# Reading a nanobody interface on Cx9C motif-containing protein 4

## The target and its site

The target is Cx9C motif-containing protein 4, a mitochondrial protein from Exobasidiomycetes; the sequence shown may be one domain of it. Proteins of this family are typically small and helical, with paired cysteines that form disulfides.

Target sequence: MPSDNLDGDSPCHPHACAIQSCMQKTWDQDKCQALIDDLHRCCARFYIKKPGAATESCPLESVVRKRLKGMNEDGLLKDMEKNAK

The binder is a nanobody, a single antibody domain that reaches its target mainly through three variable loops. Residues are numbered sequentially along each chain.

Starting binder sequence: QVQLQESGGGLVQAGGSLRLSCAASGRIFSIDFMGWFRQAPGKEREFVATVRASKSSTVYADFVKGRFTLSRDNAKNMVYLQMNSLKPEDTAVYYCGAIGLIITDEGLEVKFYWGQGTQVTVSS

Modelled complex:
């Protein structure tokens, strides 16, 4: 599992790197979808910890919530909603 | 959008060399991977080599066996495939390919880009 790096210079960047490596080897998004999903989970944890912040590896917080709904991540969604203002 | 244009193909005798070039234009900053694939008539496209812009990480297909060298000039958005010790079985259309990983308001999206191809013909 890639590191979240939530307190570092580039939160979730290791997750982005894992997707890039998978795509370079496979050239097939379906084979890398689990890593793409893991990035969105990392981005959720980032926004839970640092509401209102941004990182280059993550979509906007509202986009991440939309993706989590499609991924059946009710727990992370609940935690993100607690921090929403 | 991103456009890829190959050049450098042609006819060469077995044992000879060719250098393929691929120029990428358009909104390229989001593209991390460029590479080469090839397709002989009636066959599926097969992987040749890829390179990652930020890490200079290069991967080659096994059949290359050190005969081809891939390099990338990020300032010019160019990739090059130096092909040495060419064999008749290397005859194919060579396609430049690229992958963009883009953060959008729909999440992370993956985009694939392909050039139109350049013919390489190796005579015996």
């Amino acid at each position: 599992m890639p590191s979240d790096n939530l307190d570092g210079d580039s939160p979730c960047h290791p997750h982005a790197c894992a997707i890039q490596s998978c795509m370079q080897k496979t050239w097939d998004q379906d084979k890398c979808q689990a890593l793409i999903d893991d990035l969105h989970r990392c981005c959720a944890r980032f926004y839970i910890k640092k509401p209102g912040a941004a990182t280059e590896s993550c979509p906007l917080e509202s986009v991440v919530r939309k993706r989590l709904k499609g991924m059946n991540e009710d727990g992370l969604l609940k935690d993100m909603e607690k921090n929403a203002k | 959008q991103v456009q890829l244009q190959e050049s450098g193909g042609g006819l060469v005798q077995a044992g000879g060399s060719l250098r393929l070039s691929c120029a990428a234009s358009g909104r390229i900053f989001s593209i991390d991977f460029m590479g080469w694939f090839r397709q002989a008539p009636g066959k599926e496209r097969e992987f040749v080599a890829t390179v990652r812009a930020s890490k200079s990480s290069t991967v080659y297909a096994d059949f290359v066996k050190g005969r081809f060298t891939l390099s990338r000039d990020n300032a010019k958005n160019m990739v090059y495939l130096q092909m040495n010790s060419l064999k008749p079985e290397d005859t194919a259309v060579y396609y430049c390919g690229a992958i963009g990983l883009i953060i959008t308001d729909e999440g992370l999206e993956v985009k694939f880009y392909w050039g139109q191809g350049t013919q390489v013909t190796v005579s015996s």

The site combines helical residues with short connecting loops. Target Ile19, Gln20, Met23 and Gln24 lie on one helical stretch, followed by the loop residues Trp27 and Asp28. Target Gln29, Ile36 and Leu39 are helical too. Pro59 sits in another loop, and Lys66 and Arg67 add positive charge from a helix beyond it. The surface is therefore largely greasy, with polar and charged patches.

In the starting binder, the third loop does most of the work. Its Ile99, Leu101, Leu108, Val110 and Phe112 cover greasy target residues, while Glu106 forms a salt bridge with target Lys66. Phe33 in the first loop and Thr50 in the second meet target Gln24.

All structures and binding outcomes here are computed predictions; none has been measured.

## 1. Arg52Asp with Thr104Gly

Relative to the current lead, here the starting binder, Arg52Asp with Thr104Gly makes the predicted interaction with the target far stronger. The mutant becomes the current lead.

Residue 52, in the second loop, lies at the edge of the site: Arg52 only grazes target Gln20, and Asp52 only grazes Gln24. In the third loop, residue 104 stays at the margin of target Pro59 and Val63 with either side chain. These light contacts don't explain so large a gain, and the two changes can't be credited separately.

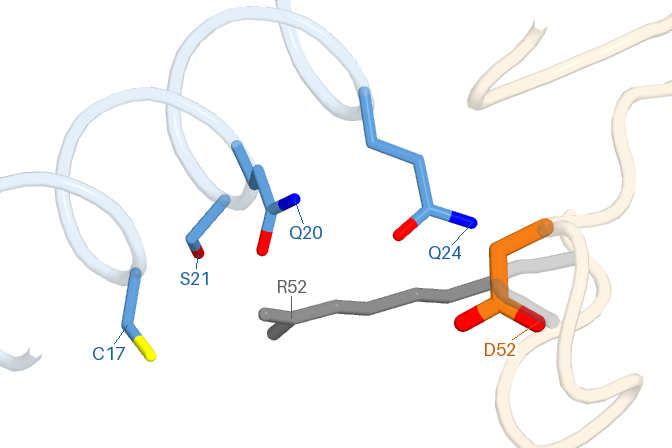
Close-up of Arg52Asp near target Cys17, Gln20, Ser21 and Gln24, with the old side chain gray, the new one orange and the target's residues blue. Dashes in these pictures mark polar contacts in a single prediction; some don't hold up in repeat predictions, and the text doesn't count them.

## 2. Phe112Leu

Benchmarked against the current lead, the Phe112Leu mutant is predicted to rank lower for binding. The lead stays as it is.

Phe112, late in the third loop, rests against target Met23 and Trp27. Leu112 keeps Trp27 but loses Met23, while binder Leu101 picks up target Ile19. Leucine is smaller and has no aromatic ring, so it probably covers this greasy patch less well.

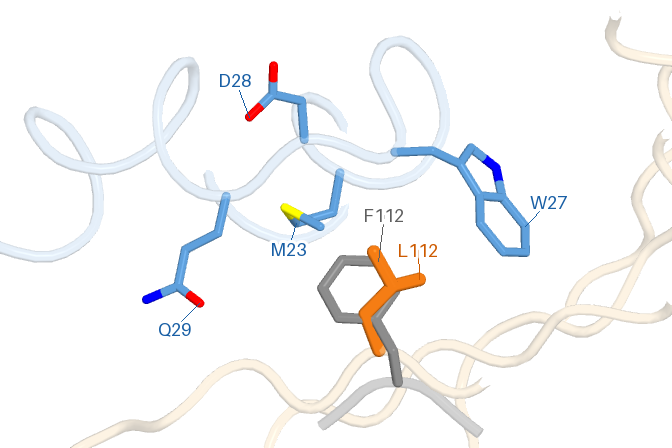
Close-up of Phe112Leu with target Met23, Trp27, Asp28 and Gln29.

## 3. Ile99Tyr with Gly104Ser

For the Ile99Tyr and Gly104Ser mutant, the predicted strength of binding shrinks greatly. Neither change is carried forward.

In the lead, Ile99 sits against target Met23 and Trp27, and Gly104 brushes Pro59 and Val63. The mutant's modelled placement is too uncertain for its new contacts to be read. Tyrosine is larger and more polar than isoleucine, which may suit this greasy spot poorly, but the serine could also be at fault.

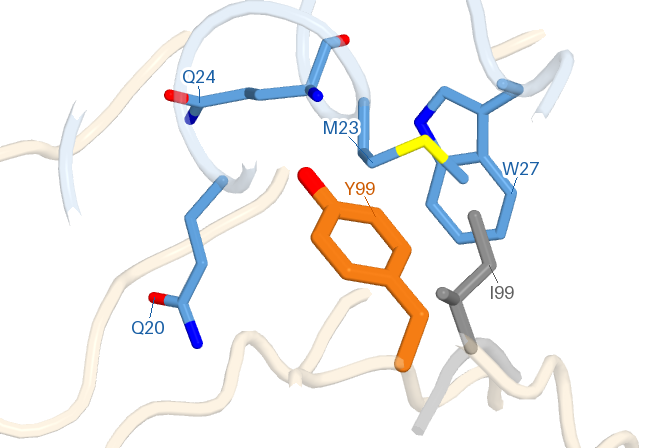
Close-up of Ile99Tyr with target Gln20, Met23, Gln24 and Trp27.

## 4. Ser57Gly with Ile99Leu

Relative to the current lead, Ser57Gly with Ile99Leu makes the predicted interaction weaker. The lead is unchanged.

Leu99 still covers target Met23 and Trp27. Ser57, in the second loop, hydrogen-bonds to target Gln24; Gly57 merely grazes it, though Thr50 now bonds to Gln24 instead. Farther away, Ile103 trades target Pro59 for Ala16, and Asp105 gains a backbone-to-backbone bond with Leu60. Glu106 loses both its salt bridge with Lys66 and its backbone hydrogen bond to Arg67. That lost charge pairing may account for much of the drop, but the pair doesn't show which change causes it.

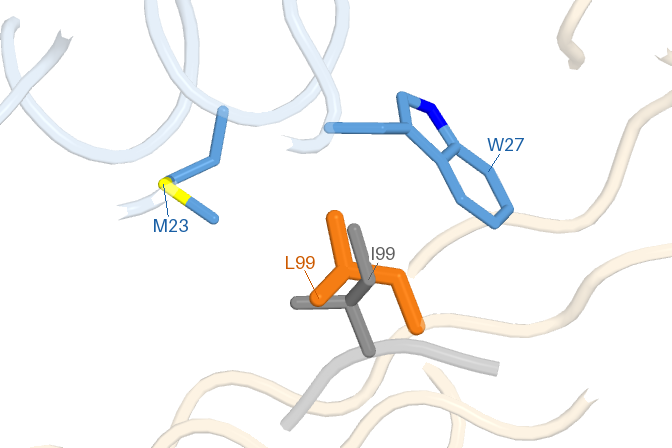
Close-up of Ile99Leu with target Met23 and Trp27.

## 5. Glu106Gly

Benchmarked against the current lead, the Glu106Gly mutant is predicted to rank far lower for binding. Glu106 is kept.

Glu106, in the third loop, pairs its negative charge with target Lys66, and its backbone hydrogen-bonds to Arg67. Gly106 has only a light touch on Val63. Nearby, Leu108 also loses its packing against target Leu39 and its backbone bond to His40. The likely reason is that glycine has no charge to offer this positive patch.

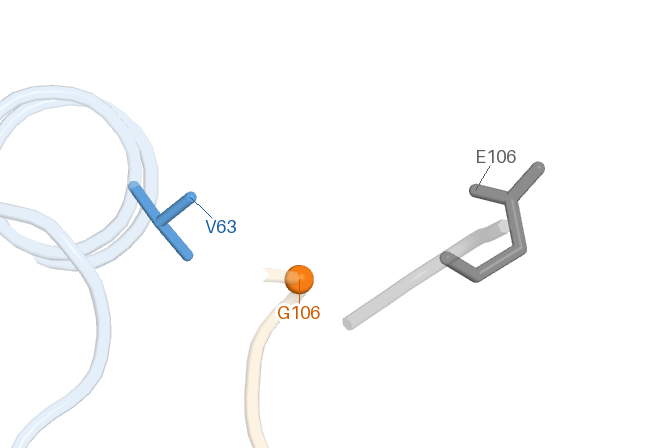
Close-up of Glu106Gly near target Val63, with the old binder laid onto the new pose.

## 6. Ile103Phe

For the Ile103Phe mutant, the predicted strength of binding grows. This single change is carried forward, giving a new current lead.

Residue 103 faces the target loop containing Ser57, Cys58 and Pro59, and both side chains rest on all of them. With Phe103 in place, Glu106 also lies against Lys66, and the backbone of Leu108 bonds to Arg67. The broader, aromatic phenylalanine probably fills this loop surface better than isoleucine.

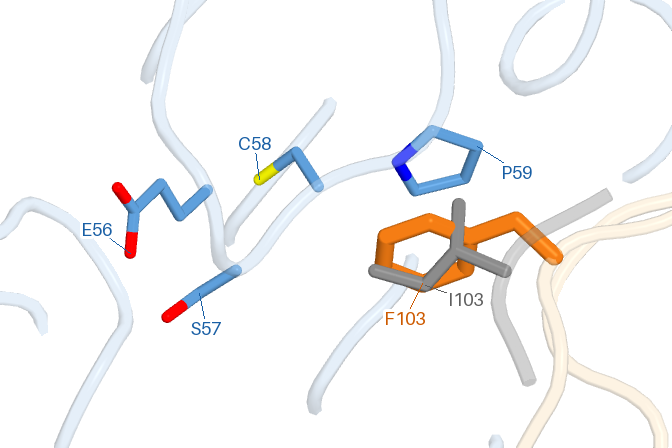
Close-up of Ile103Phe with target Glu56, Ser57, Cys58 and Pro59.

## 7. Gly104Leu

Relative to the current lead, Gly104Leu makes the predicted interaction far weaker. Gly104 stays.

Gly104 skims target Val63; Leu104 skims Pro59 and gains no real hold. The losses fall on its neighbours: Phe103 no longer reaches Cys58, and Glu106 gives up both its packing on Lys66 and its backbone bond to Arg67. Leucine's bulk is probably hard to accommodate here and disturbs the residues beside it.

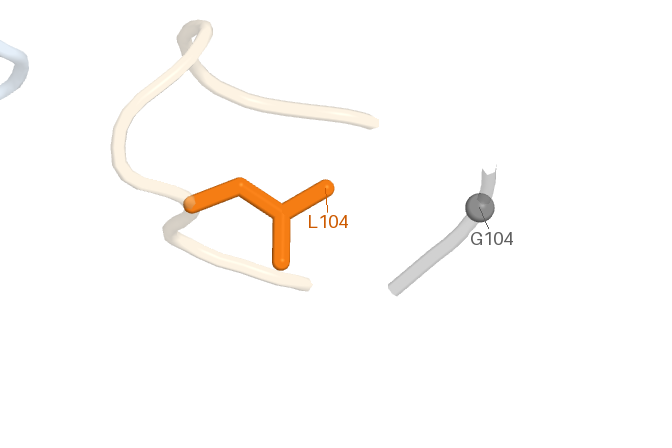
Close-up of Gly104Leu, with the old binder laid onto the new pose and no target residue close enough to be drawn.

## 8. Leu108Ile

Benchmarked against the current lead, the Leu108Ile mutant is predicted to rank far lower for binding. Leu108 remains.

Leu108 nestles against target Ile19 and Ile36, and its backbone bonds to His40 and Arg67. Ile108 instead leans on Leu39, His40 and Pro59, keeping the backbone bond to His40 but losing the one to Arg67. The two side chains are equally greasy, so the difference probably lies in shape: isoleucine branches closer to the backbone.

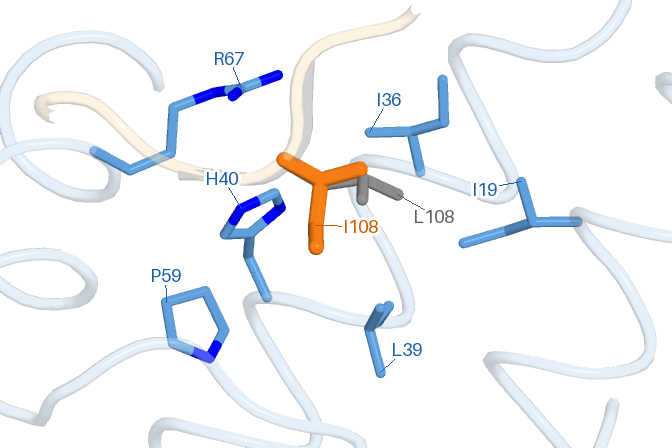
Close-up of Leu108Ile with target Ile19, Ile36, Leu39, His40, Pro59 and Arg67.

## 9. Phe112Tyr

For the Phe112Tyr mutant, the predicted strength of binding persists, about level with the current lead. The lead keeps Phe112.

Tyr112 retains the packing on target Met23 and Trp27, and its side chain adds hydrogen bonds to the backbone of Trp27 and Gln29. Keeping the aromatic ring probably preserves binding. The extra bonds bring no predicted gain, perhaps because the tyrosine hydroxyl must give up water to make them.

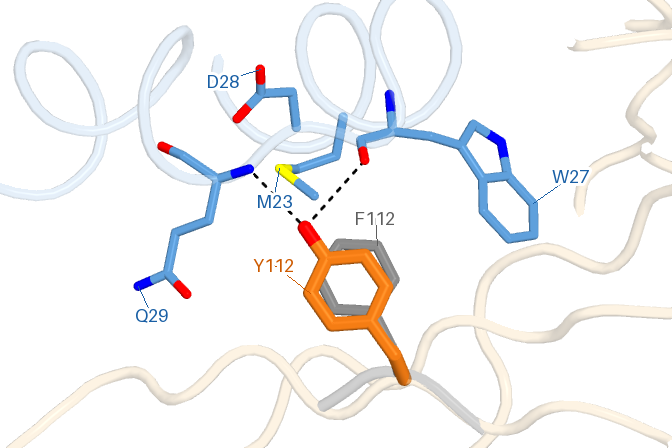
Close-up of Phe112Tyr with target Met23, Trp27, Asp28 and Gln29.

## 10. Phe103Leu with Leu108Ile

Relative to the current lead, Phe103Leu with Leu108Ile makes the predicted interaction far weaker. Both original residues stay.

Leu103 holds target Cys58 and Pro59 but drops Ser57. Ile108 shifts from Ile19 towards Leu39, His40 and Pro59, while keeping Ile36. Glu106 loses Lys66 and its backbone bond to Arg67, although Leu101 gains Ile19. Since Leu108Ile is just as damaging by itself, it probably drives much of this result; the share due to Phe103Leu is unclear.

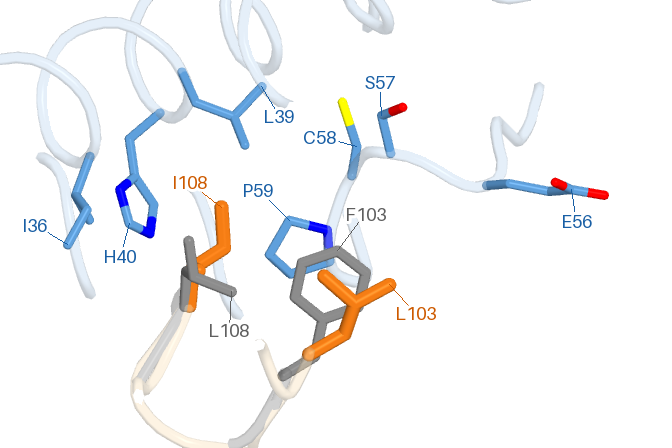
Close-up of Leu108Ile and Phe103Leu with target Ile36, Leu39, His40, Glu56, Ser57, Cys58 and Pro59.

## 11. Phe33Trp with Gly107Tyr

Benchmarked against the current lead, the Phe33Trp and Gly107Tyr mutant is predicted to rank far lower for binding. The lead is retained.

Phe33 rests on target Gln20 and Gln24, while Gly107 lies lightly alongside His40, Pro59, Val63 and Arg67. No reliable arrangement emerges for the mutant, so its contacts can't be compared. Both changes add bulk at the interface, which may crowd it, but either could be responsible.

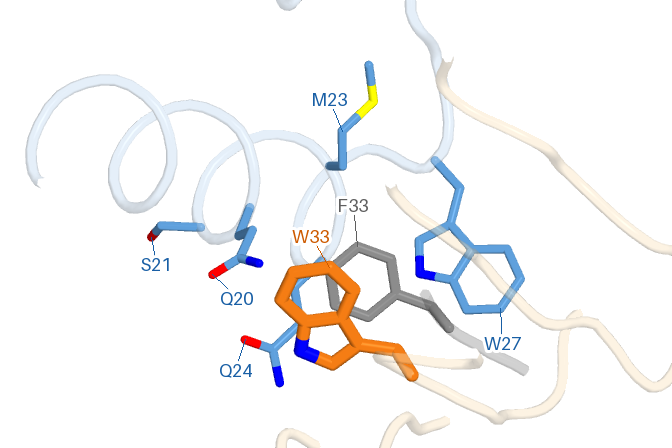
Close-up of Phe33Trp with target Gln20, Ser21, Met23, Gln24 and Trp27.

## 12. Asp32Phe with Ile99Thr

For the Asp32Phe and Ile99Thr mutant, the predicted strength of binding shrinks greatly. Asp32 and Ile99 are both kept.

Asp32, in the first loop, hydrogen-bonds to target Gln20, and Ile99 covers Met23 and Trp27. The model doesn't settle on a trustworthy position for the mutant. Phenylalanine can't replace aspartate's polar side-chain bond, and threonine is less greasy than isoleucine; either loss may contribute.

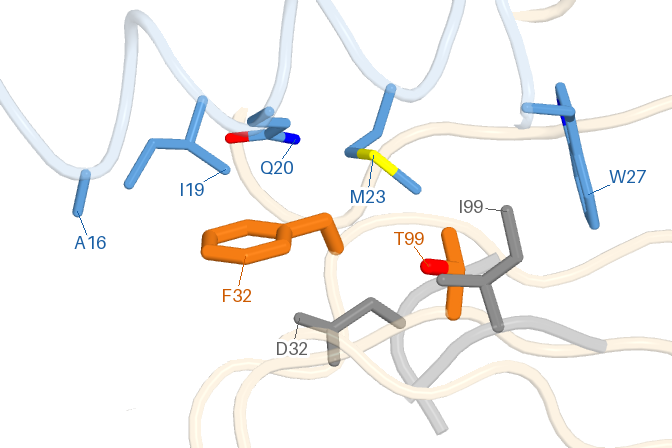
Close-up of Ile99Thr and Asp32Phe with target Ala16, Ile19, Gln20, Met23 and Trp27.

## 13. Leu101Ile

Relative to the current lead, Leu101Ile makes the predicted interaction neither stronger nor weaker, to within a small margin. The lead doesn't change.

Leu101 lies against target Gln20. Ile101 keeps that contact and adds Met23, while Leu108 loses Ile19. The side chains are similar in size and greasiness, which probably explains why this position tolerates the swap.

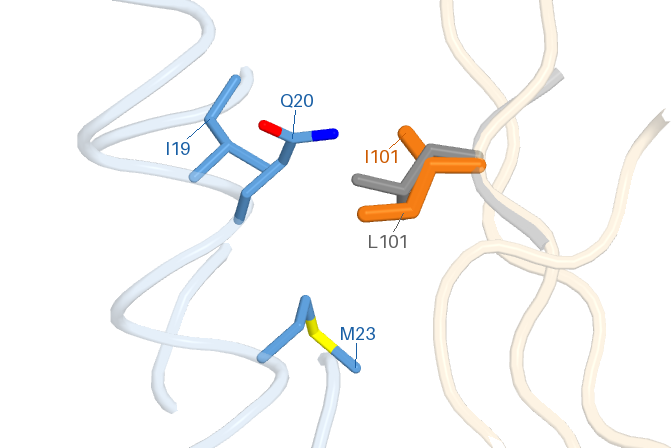
Close-up of Leu101Ile with target Ile19, Gln20 and Met23.

## 14. Asp32Gly

Benchmarked against the current lead, the Asp32Gly mutant is predicted to rank far lower for binding. Asp32 stays.

The hydrogen bond from Asp32 to target Gln20 disappears, leaving Gly32 with only a passing touch. Val110 gains Met23, but Glu106 loses its packing on Lys66 and Leu108 its backbone bond to Arg67. Glycine has no polar side chain with which to hold Gln20, a likely part of the cost.

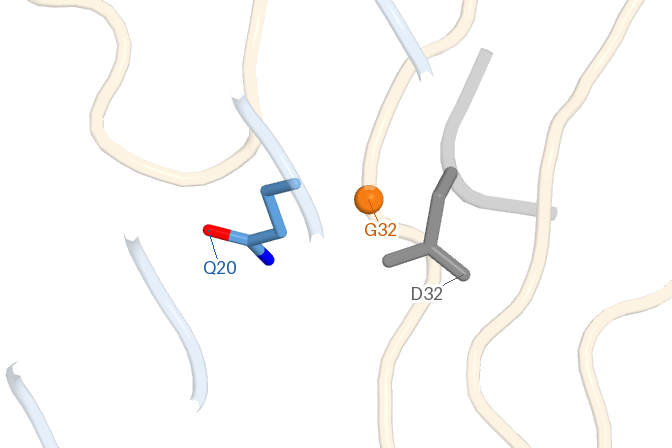
Close-up of Asp32Gly with target Gln20.

## 15. Phe33Val

For the Phe33Val mutant, the predicted strength of binding grows. It becomes the current lead.

Val33 keeps target Gln24 but lets go of Gln20. Its neighbours take up the slack: Asp32 now packs against Gln20, Thr50 hydrogen-bonds to Gln24, and Leu101 reaches Ile19. The smaller valine probably leaves room for these residues to settle closer.

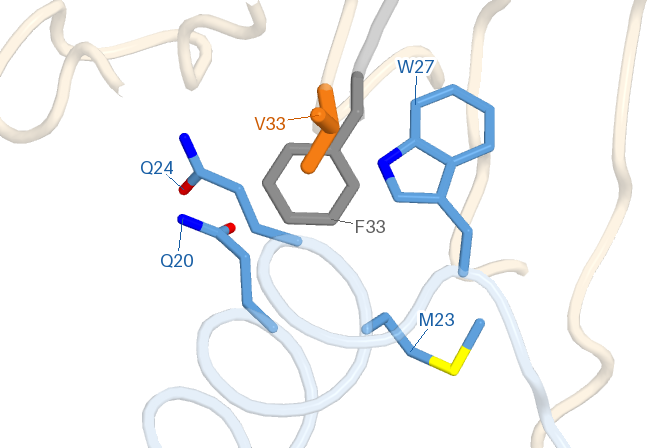
Close-up of Phe33Val with target Gln20, Met23, Gln24 and Trp27.

## 16. Ile99Gln with Gly104Val

Relative to the current lead, Ile99Gln with Gly104Val makes the predicted interaction far weaker. Neither change is adopted.

Gln99 still covers target Met23 and Trp27, and its side chain even bonds to the backbone of Met23. Val104, like Gly104, just skims Val63. Ser57 gains a bond to Gln24, and the backbone of Val110 one to Gln29. The contacts therefore don't explain the fall. Added bulk at 104 is a possible cause, but this pair can't isolate it.

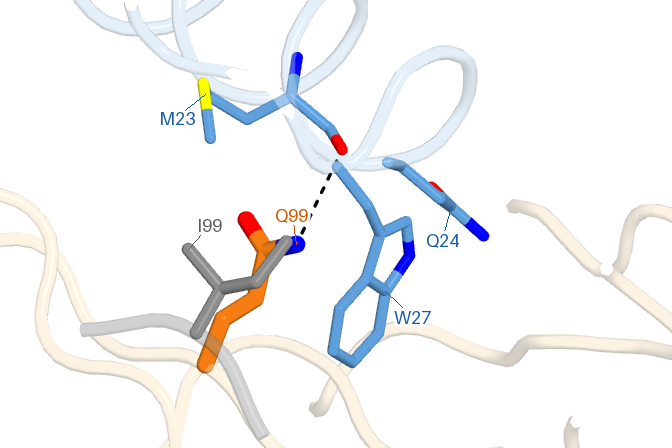
Close-up of Ile99Gln with target Met23, Gln24 and Trp27.

## 17. Val33Thr with Leu101Gly

Benchmarked against the current lead, the Val33Thr and Leu101Gly mutant is predicted to rank far lower for binding. The lead holds.

Thr33 still rests on target Gln24. Gly101, however, has no lasting contact where Leu101 covered Ile19 and Gln20. Asp32 also loses its packing on Gln20, while Ser57 gains a bond to Gln24. Losing the greasy side chain at 101 is a plausible main cause, though the changes were not separated.

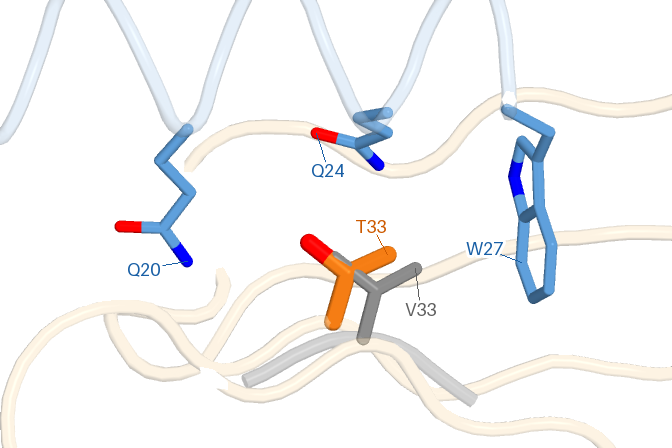
Close-up of Val33Thr with target Gln20, Gln24 and Trp27.

## 18. Thr50Leu with Gly104Val

For the Thr50Leu and Gly104Val mutant, the predicted strength of binding shrinks greatly. Thr50 and Gly104 remain.

Thr50 hydrogen-bonds to target Gln24 and packs against Trp27; Gly104 grazes Val63. The mutant's predicted pose is too unsure to show what replaces these contacts. Leucine can't make a side-chain hydrogen bond to Gln24, which may hurt, but Val104 may also contribute.

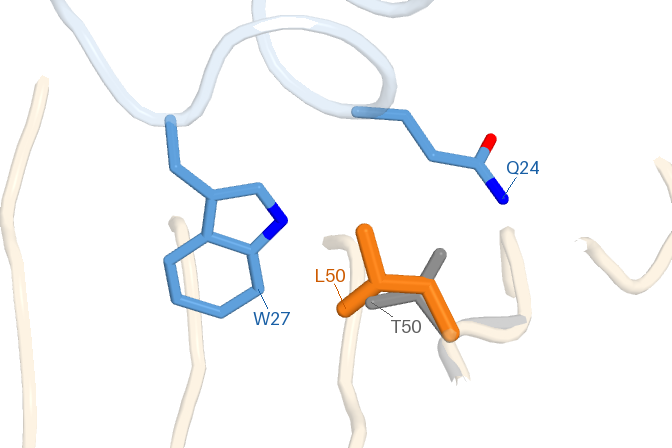
Close-up of Thr50Leu with target Gln24 and Trp27, the mutant laid onto the earlier design's pose.

## 19. Asp52Thr

Relative to the current lead, Asp52Thr makes the predicted interaction neither clearly stronger nor clearly weaker. Asp52 is kept.

Asp52 only skims target Gln20 and Gln24. Thr52 packs on Gln20, and Ser57 gains a bond to Gln24, but Asp32 loses its packing on Gln20. These shifts may roughly cancel, suggesting that a negative charge at 52 isn't essential.

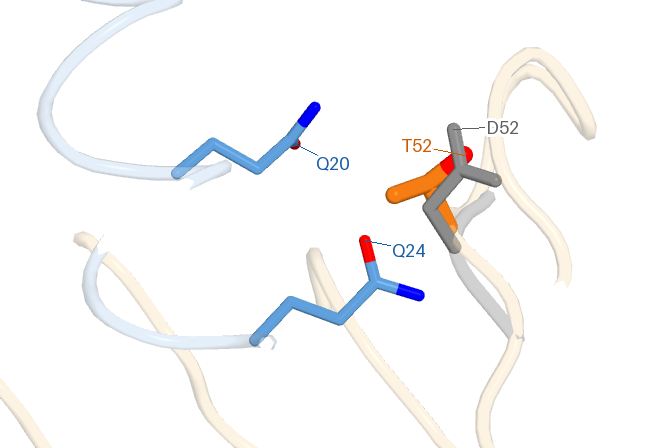
Close-up of Asp52Thr with target Gln20 and Gln24.

## The final binder

The best design overall is the Phe33Val mutant, which also carries Arg52Asp, Thr104Gly and Ile103Phe. It is predicted to bind far more strongly than the starting binder.

Final binder sequence: QVQLQESGGGLVQAGGSLRLSCAASGRIFSIDVMGWFRQAPGKEREFVATVDASKSSTVYADFVKGRFTLSRDNAKNMVYLQMNSLKPEDTAVYYCGAIGLIFGDEGLEVKFYWGQGTQVTVSS

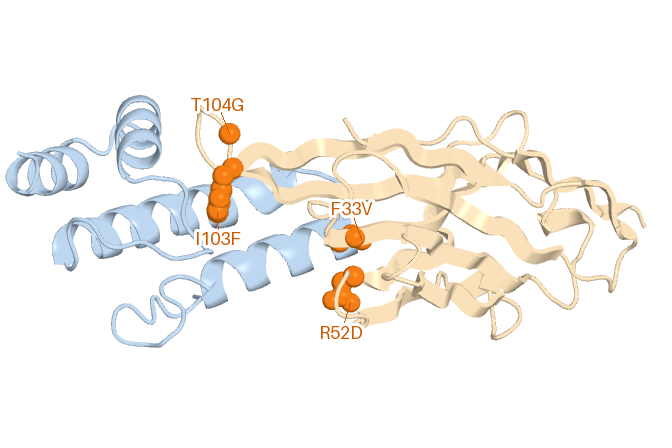
The whole final complex, with the target pale blue, the binder pale orange, and the side chains that differ from the start shown as orange spheres.

## What this target wants from a binder

The predictions favor a greasy third loop with a few well-placed polar residues. Against target Met23 and Trp27, they favor an aromatic residue at 112: phenylalanine and tyrosine do equally well, leucine worse. Isoleucine at 99 serves the same patch, and every replacement tried there falls short, though always alongside another change.

Near target Ile19 and Gln20, position 101 accepts leucine or isoleucine; glycine fails, but only in a pair. Position 108 is stricter, favoring leucine over isoleucine. Phenylalanine at 103 suits the loop around Pro59 better than isoleucine.

Among the polar positions, Glu106 suits the positive patch of Lys66 and Arg67, and Asp32 suits Gln20; replacing either with glycine is predicted to be very costly. Thr50 is worth keeping for Gln24, although its only replacement came with a change at 104. Position 33 favors compact valine over phenylalanine.

The main thing to avoid is bulk at 104. Leucine there is harmful alone, and valine appears only in failing pairs. Position 52 is more forgiving, since aspartate and threonine score alike; whether removing the original arginine helped remains open, because Thr104Gly came with it. Finally, extra hydrogen bonds don't guarantee a gain: those added by Tyr112 bring no predicted improvement.